The target is a bacterial glyoxalase/bleomycin resistance protein/dioxygenase.

Target sequence: MKVLRIVANIETADPLAAKVFYQDILGLDILMDHGWISTFGSNQSMPVQVSFASEGGSGTPVPGLSIEVDDVDEVFVAMSSSAFEVIYGPADETWGVRRFYVRDPFGTVVNILSHRPGDQKSSRSGTVARRRPSLQRR

Starting antibody Fv, numbered sequentially along each chain: VH: EVQLVESGGGLVQPGRSLKLSCLASGSTLSDLYMKWIRQAPGKGLEWVASISGSRGRPYYADTVKGRFTISRDNARNTLYLQMTSLRSEDTALYYCAAIDLRSPYGQIDFWGPGTVVTVSS VL: EIVLTQSPTTMAASPGEKVTLNCLASSSIAYITWYQQKSGASPKLWIYGNSKLASGVPNRFSGSGSGTSYSLAISSMEAEDVATYYCLHSKGSRLQTFGAGTKLELK

The two are predicted to dock like this:
């Protein structure tokens, strides 16, 4: 048996209220629309995964979604100019990402991030000596 | 207070090259989203190129794509515009401009005084 | 693709007159920004976030609007207000839209 796909569901009375945030700004396409559900996505590939966190890192709450983009600052300017509520950042994190948190049209806190080239696996040595791993990373 | 000062403009023949510089002070480039915006004589404002002062890729207007290169040197707090294959249509006052990444509205917060580029035979 | 249409193209006003400059967006937007440009000078941030005055802007200026219709108003025209006024909207670096400007002159 294999897990082939994991898809997040966000409850809303109006699925197409997602368009400005997820399509116009983030560039996702509508892949499926049955009226009561709409799925937005891209042609990018990734391993099937889900994350579990006890904290968001840097004193932040755990976000409802993490979305990796190729240009965090471009997305930040677009979200700000479209009146979406920025909750945290933009900030460079010690674990090698640049990110900000923004609230989507449905109240979901979304972590928008990009990995710094060359730093993705060579985080600073602050995590090496801990008896219990710090959960401020990622 | 953030200040932007452009330099490197001048009179050049078509087909030649110029490199513009913009020195920022009062903030580090990593807090800014940098832009070049130009204004031809008697005309309105035209966006040329953009780059985050922190990270991200450059963006170009179609009219300059392949001929102009925006870049930055964060250690010198300086933005650059390398212009090649200059045309008479590139004649303009070139402004360095910036969006403050800590501002919630996405407006251009800062403008330099501009540097004049004249492309003439 | 957002188009900003500024009207009127040129306007003249006597000292003390109320002035209203308009910026119409082709579809609904959240924020616009206004820039003042005097002859021979660079643009200056004038009004941001639809209605907030930039530092040093006289309180006779105001901004208003929502959706597709935005305006800059001057409650009492002064000679120093002679300039071209531009509205701007941006959805990141790839979506930069300047209005064509309104030239405000003294009558």

Every structure and every effect on binding described here is a computed prediction, not a measurement.

Q: The first trial changes heavy Tyr33 to Leu in CDR-H1. The tyrosine rests against Asp73 and Val77 on a target helix and hydrogen-bonds to target Glu74. What does leucine do in its place?

A: It makes a poorer predicted binder, so the starting design remains the incumbent, the best so far. The variant cannot be placed reliably on the target. Leucine has neither ring nor hydroxyl, and either loss could matter.

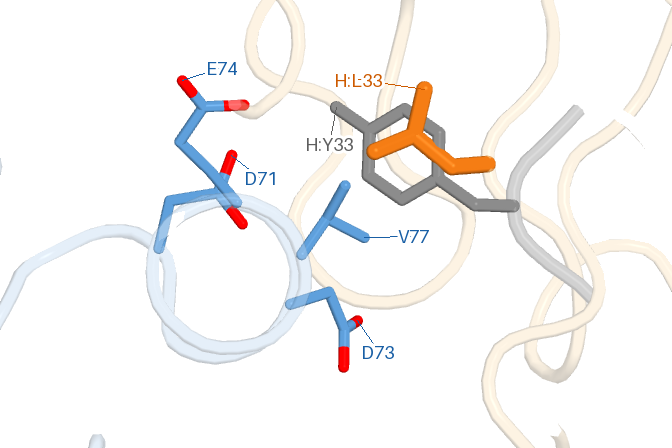
Heavy Tyr33 to Leu, with the old side chain in gray, the new one in orange, and target Asp71, Asp73, Glu74 and Val77 in blue. The close-ups each come from a single predicted structure, whose polar contacts are dashed; the discussion ignores those that don't recur across predictions.

Q: Suppose heavy Tyr33 to Leu comes with heavy Arg55 to Lys and heavy Leu101 to Val. Arg55, in CDR-H2, lies against target Arg98 and Arg116 and hydrogen-bonds to the backbone of Ser114 and His115. Leu101, in CDR-H3, touches target Asp73 and Phe76. What follows?

A: The trio is predicted to diminish binding and is dropped. No dependable pose emerges, and since Leu33 is unfavorable alone, we learn little about the other two mutations.

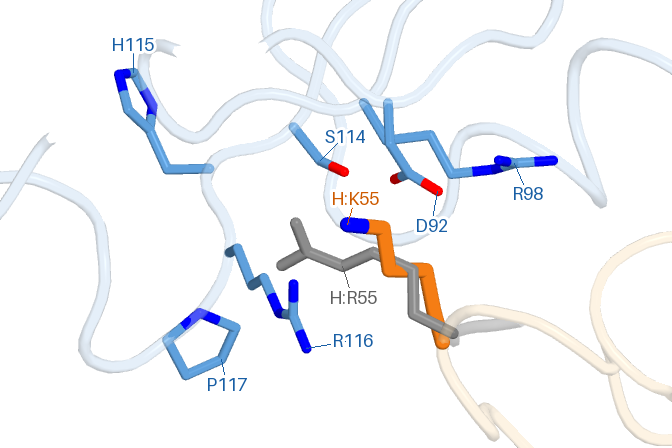
Heavy Arg55 to Lys, laid onto the earlier pose, with target Asp92, Arg98 and Ser114 through Pro117.

Q: What about heavy Arg55 to Ile alone, exchanging that charge and those backbone hydrogen bonds for a short, branched hydrocarbon?

A: This is a better predicted binder and becomes the incumbent. Ile55 settles against target Asp71 and Val72, heavy Ser54 gains contact with target Arg98, and heavy Arg57 forms a salt bridge with target Asp70. Removing a positive charge from beside two target arginines plausibly lets the loop sit more comfortably.

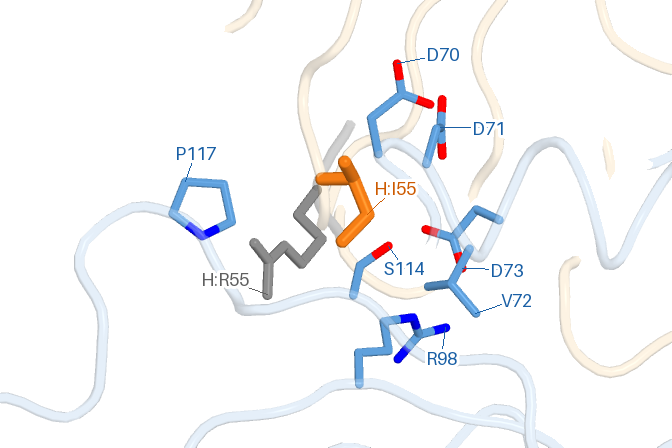
Heavy Arg55 to Ile, with target Asp70 through Asp73, Arg98, Ser114 and Pro117.

Q: Heavy Ile55 to Leu keeps the same atoms but moves the branch of the side chain touching target Asp71 and Val72. How does the isomer compare?

A: It is a far poorer predicted binder, and isoleucine stays. Leu55 touches target Asp71, Ser114 and Pro117, while heavy Ser52 loses its packing against target Asp73. Shape, beyond hydrophobicity, appears to govern how this loop sits.

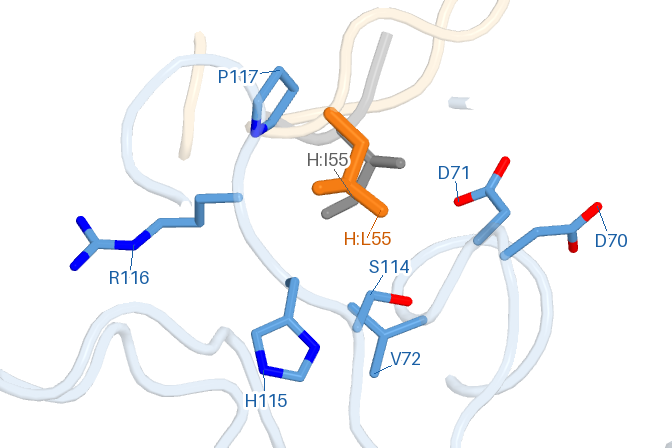
Heavy Ile55 to Leu, with target Asp70 through Val72 and Ser114 through Pro117.

Q: Now take heavy Arg57 to Asp, heavy Ile99 to Thr and light Ser90 to Ile. Arg57 pairs with target Asp70 and touches Asp71, Ile99 in CDR-H3 meets target Val77, and Ser90 in CDR-L3 makes a backbone hydrogen bond to target Ser81. What would you expect?

A: The set is predicted to diminish binding sharply and is discarded. Its pose is uncertain. An aspartate facing two target aspartates suggests repulsion, although this trial cannot single out one mutation.

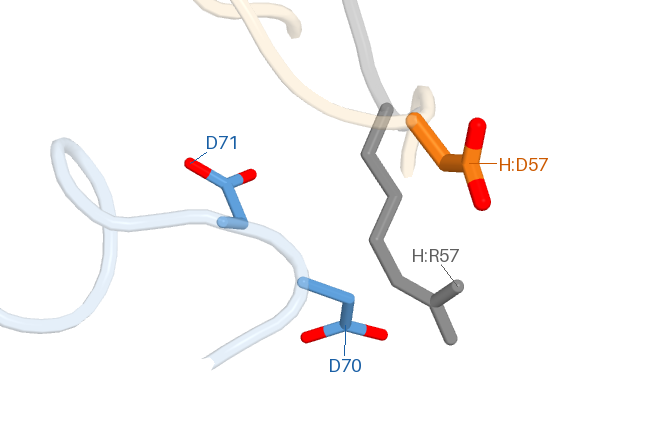
Heavy Arg57 to Asp, with target Asp70 and Asp71.

Q: Heavy Tyr105, in CDR-H3, only grazes target Ser80 and Ser81. What comes of changing Tyr105 to Gln?

A: The result is a poorer predicted binder, leaving the incumbent in place. Gln105 holds no lasting contact. Light Gly49 gains a backbone hydrogen bond with target Ser81, but light Ala30, Tyr31 and Ser90 lose their respective contacts with target Ser82, Ala83 and Ser81. The heavy-chain tyrosine may help position its surroundings.

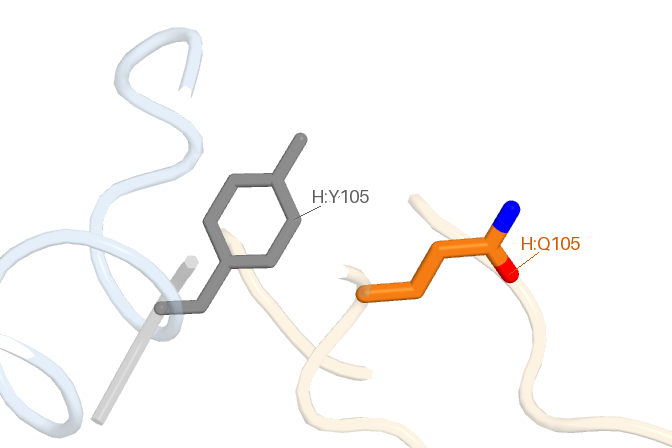
Heavy Tyr105 to Gln, with the old binder laid onto the new pose and no target residue near enough to draw.

Q: Heavy Ile55 to Gly removes the side chain lying against target Asp71 and Val72. Which way does that go?

A: Glycine is predicted to diminish binding, so Ile55 is retained. Gly55 has no consistent contact with the target. Isoleucine therefore seems to contribute packing or loop stiffness of its own, beyond being uncharged.

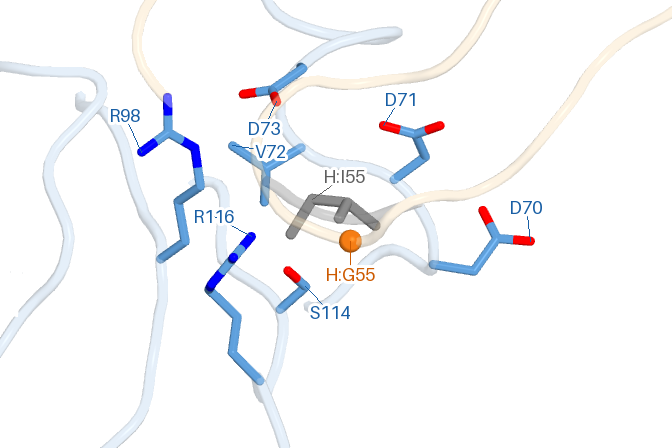
Heavy Ile55 to Gly, with target Asp70 through Asp73, Arg98, Ser114 and Arg116.

Q: In CDR-L1, light Tyr31 covers target Ser81 and Ala83 at the end of the helix. How does Tyr31 to Asn fare?

A: It gives a poorer predicted binder and is not kept. Asn31 hydrogen-bonds to the backbone of target Ser81, and light Arg94 gains a backbone hydrogen bond to target Glu74. However, light Ala30 leaves target Ser82, and light Ser90 loses its bond to target Ser81. The new bonds apparently cannot replace the ring and its neighboring contacts.

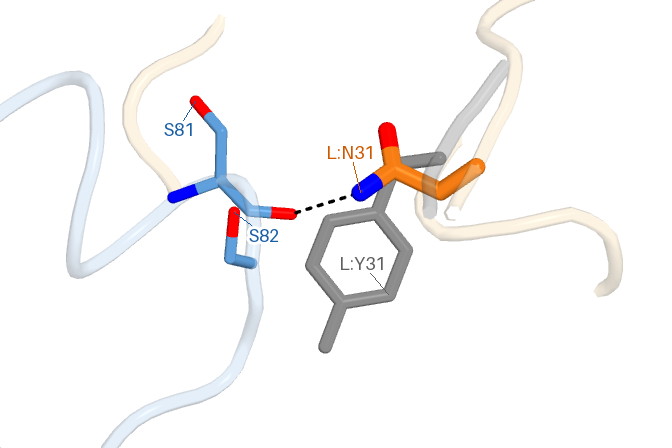
Light Tyr31 to Asn, with the old binder laid onto the new pose beside target Ser81 and Ser82.

Q: Consider heavy Thr28 to Ser, heavy Arg57 to Tyr and light Lys91 to Val. Thr28 has no regular target contact, Arg57 holds its salt bridge to target Asp70, and Lys91 brushes target Asp24, Ala78, Ser81 and Ser82. What is the net effect?

A: Together they are predicted to boost binding, and all three enter the incumbent. Tyr57 lies against target Asp71 and Val91 against target Ala78, while Ser28 stays unengaged. The salt bridge is evidently dispensable here. Packing at either contact site may explain the gain, but neither is tested alone.

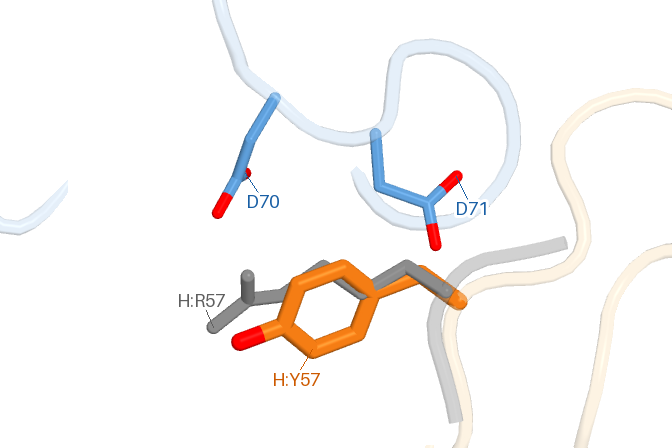
Heavy Arg57 to Tyr, with target Asp70 and Asp71.

Q: Heavy Ser52, in CDR-H2, both touches and hydrogen-bonds to target Asp73. Ser52 to Tyr puts its hydroxyl on a large ring. What happens?

A: The variant is a much poorer predicted binder, with no trustworthy pose, and serine stays. There is probably too little room for a ring so close to the helix.

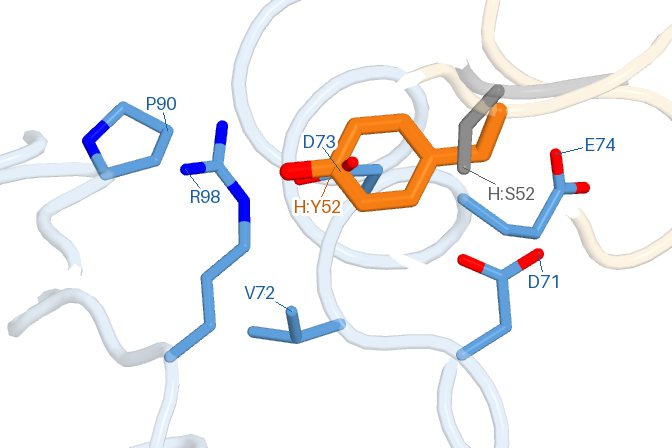
Heavy Ser52 to Tyr, laid onto the earlier pose, with target Asp71 through Glu74, Pro90 and Arg98.

Q: Light Tyr31 to Glu offers a charge where the ring meets target Ser81 and Ala83. How is it received?

A: It is predicted to diminish binding, and the incumbent stands. Glu31 only skims target Ser81 and Ser82, and the light Ala30 and Ser90 contacts vanish as they do with asparagine. Light Arg94 gains a salt bridge to target Glu74, seemingly too little compensation. Both replacements suggest that this uncharged patch favors a broad ring.

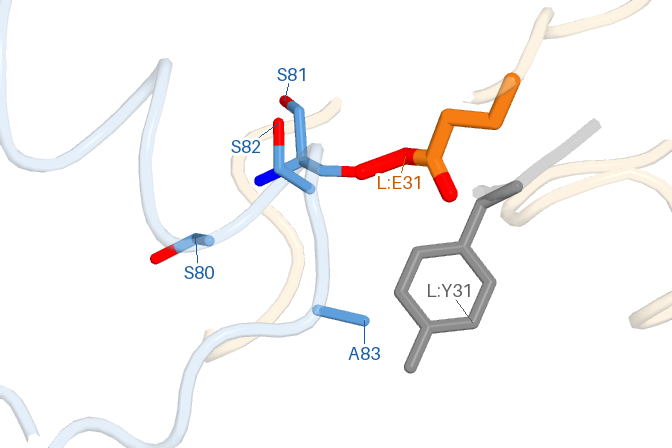
Light Tyr31 to Glu, with target Ser80 through Ala83.

Q: Light Arg94, in CDR-L3, makes only glancing contact with target Ile25 and Glu74 in the incumbent. What does Arg94 to Asn do?

A: It is predicted to diminish binding greatly, so arginine remains. No reliable pose is found, and the faint contacts do not explain so large an effect. Charge may matter, since this arginine pairs with target Glu74 in the starting design.

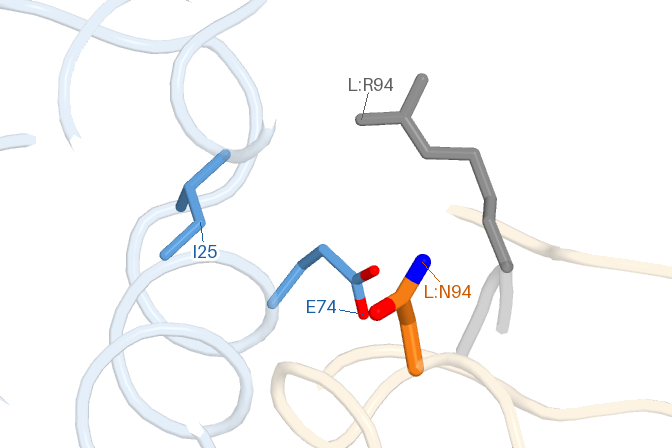
Light Arg94 to Asn, laid onto the earlier pose, with target Ile25 and Glu74.

Q: The next trial combines heavy Ser54 to Lys, light Gly92 to Trp and light Ser93 to Lys. Ser54 touches target Arg98, Gly92 grazes target Glu74, Val77, Ala78 and Ser81, and Ser93 hydrogen-bonds to target Glu74 through backbone and side chain. How do the larger residues fare?

A: They make a poorer predicted binder and are set aside. Lys54 forms a salt bridge with target Asp92 but sits near the like charge of Arg98. Trp92 reaches target Ile25 and Leu26, and Lys93 keeps only the backbone bond. The pose shifts, and heavy Tyr33 comes off target Val77. Repulsion, bulk or the lost serine bond could each contribute.

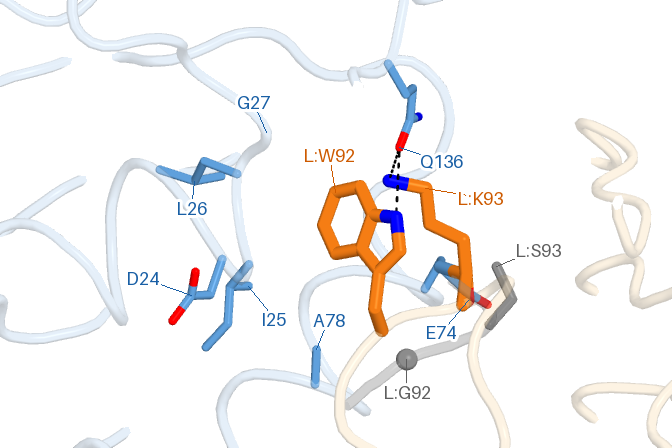
Light Gly92 to Trp and Ser93 to Lys, with the old binder laid onto the new pose near target Asp24 through Gly27, Glu74 and Ala78.

Q: What about heavy Ile99 to Val, light Gly92 to Val and light Gln96 to Leu? Ile99 rests on target Val77, Gly92 skims the helix, and Gln96 has no persistent target contact.

A: This combination is a better predicted binder and takes over as incumbent. Val92 nestles against target Ile25 and Glu74, Val99 only brushes target Val77, and Leu96 remains unengaged. Heavy Ser52 switches its hydrogen bond from target Asp73 to Asp71, with which heavy Tyr59 loses one. Heavy Ile55 trades target Val72 for Ser114 and Arg116. The added packing of Val92 is a plausible cause, though it is not isolated.

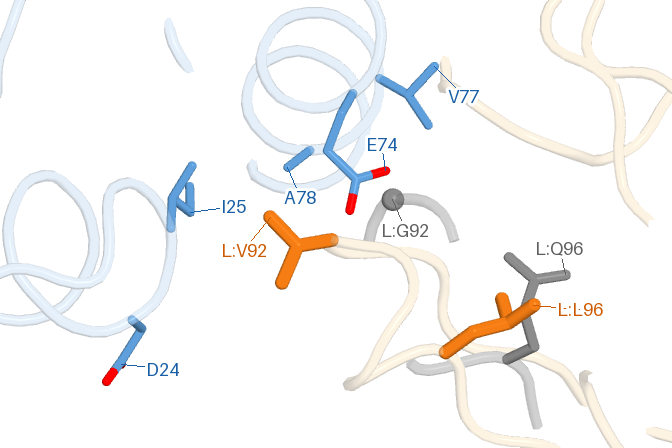
Light Gly92 to Val and Gln96 to Leu, with target Asp24, Ile25, Glu74, Val77 and Ala78.

Q: Now try heavy Ile55 to Tyr, heavy Gly106 to Ser and light Ser90 to Tyr. Ile55 contacts target Asp71, Arg98, Ser114 and Arg116, Gly106 in CDR-H3 grazes target Val77 and Ser80, and Ser90 has its backbone bond to target Ser81. Where does this lead?

A: To a far poorer predicted binder, so none is kept. Tyr55 stretches along target Ser114 through Pro117, Tyr90 meets target Val77 and Ala78, and Ser106 touches the helix lightly. Heavy Ser54 and Tyr59 gain hydrogen bonds, but heavy Ser52 and Gly56 lose theirs to target Asp71, and Ser52 comes off target Asp73. The added bulk may unseat CDR-H2.

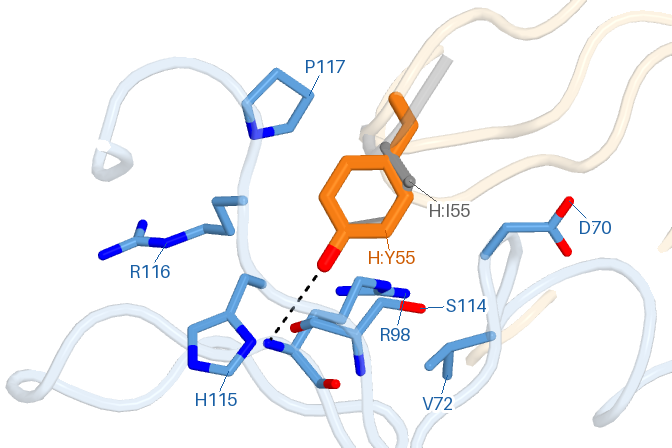
Heavy Ile55 to Tyr, with target Asp70, Val72, Arg98 and Ser114 through Pro117.

Q: Heavy Tyr33 to Phe, heavy Leu101 to Ile and light Leu95 to Ile are all conservative. Tyr33 lies on target Asp73, Glu74 and Val77 and hydrogen-bonds to Glu74, Leu101 meets target Asp73 and Phe76, and Leu95 just reaches target Asp24. What is your guess?

A: They are predicted to diminish binding severely, and the incumbent is unchanged. The variant has no convincing pose. The missing tyrosine hydroxyl is one suspect, but altered branching at either leucine could also be responsible.

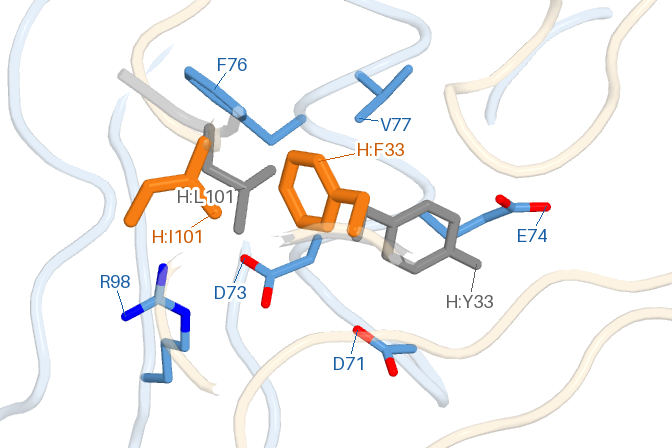
Heavy Tyr33 to Phe and Leu101 to Ile, laid onto the earlier pose, with target Asp71, Asp73, Glu74, Phe76, Val77 and Arg98.

Q: Heavy Tyr105 still only grazes target Ser80 and Ser81. How does Tyr105 to Gln behave in the present incumbent?

A: Again it yields a poorer predicted binder, and tyrosine stays. Gln105 keeps the faint contacts, but heavy Ser52 returns its hydrogen bond to target Asp73, and heavy Ile55 moves from target Ser114 and Arg116 to Val72 and Asp73. Local contacts do not explain the loss, so an indirect effect on the pose seems likely.

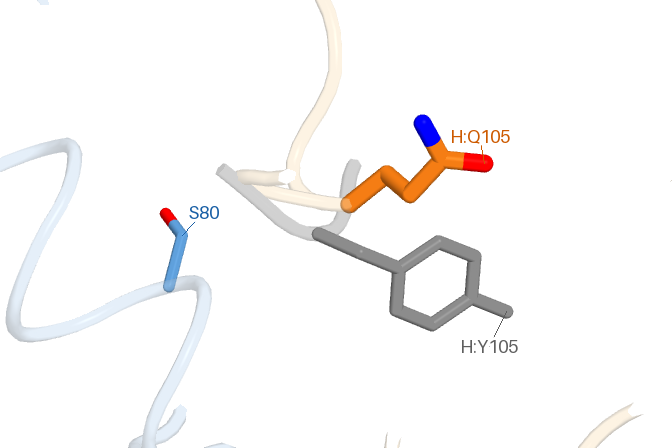
Heavy Tyr105 to Gln, with target Ser80.

The best design comes from the fourteenth trial and carries heavy Ser28, Ile55, Tyr57 and Val99 with light Val91, Val92 and Leu96. It is a far better predicted binder than the start, with a confidently modelled interface.

Final sequence: VH: EVQLVESGGGLVQPGRSLKLSCLASGSSLSDLYMKWIRQAPGKGLEWVASISGSIGYPYYADTVKGRFTISRDNARNTLYLQMTSLRSEDTALYYCAAVDLRSPYGQIDFWGPGTVVTVSS VL: EIVLTQSPTTMAASPGEKVTLNCLASSSIAYITWYQQKSGASPKLWIYGNSKLASGVPNRFSGSGSGTSYSLAISSMEAEDVATYYCLHSVVSRLLTFGAGTKLELK

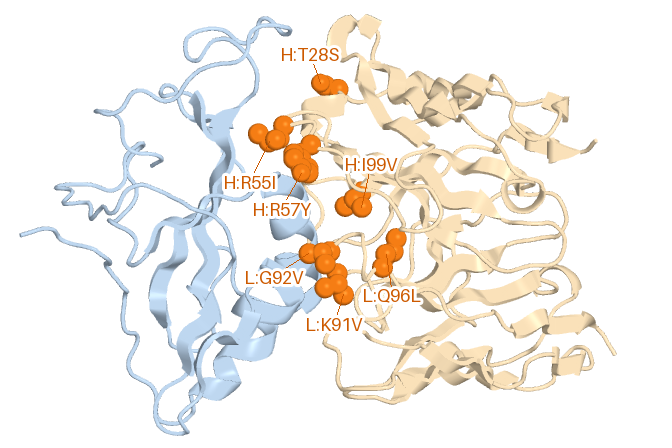
The final complex, with the target pale blue, the binder pale orange, and side chains that differ from the start as orange spheres.

What, then, does this target want? Along its helix, the predictions favor tyrosine at heavy 33, packing against target Asp73 and Val77 and bonding to Glu74, with leucine at heavy 101 beside target Phe76. Light Ser93 also bonds to target Glu74, and the ring of light Tyr31 covers the helix end.

Around target Asp70, Asp71 and Arg98, they favor a small hydrogen-bonding serine at heavy 52, a compact, beta-branched isoleucine at heavy 55, and packing from tyrosines at heavy 57 and 59. Valines at light 91 and 92 appear suitable, although they, like heavy Tyr57, arrive only alongside other mutations.

The predictions argue against a bulky ring at heavy 52, against arginine, leucine or glycine at heavy 55 and, less certainly, against placing like charges near the target's aspartates or arginines. They also favor keeping heavy Tyr105 and light Arg94, whose contacts look slight but whose tested replacements diminish predicted binding.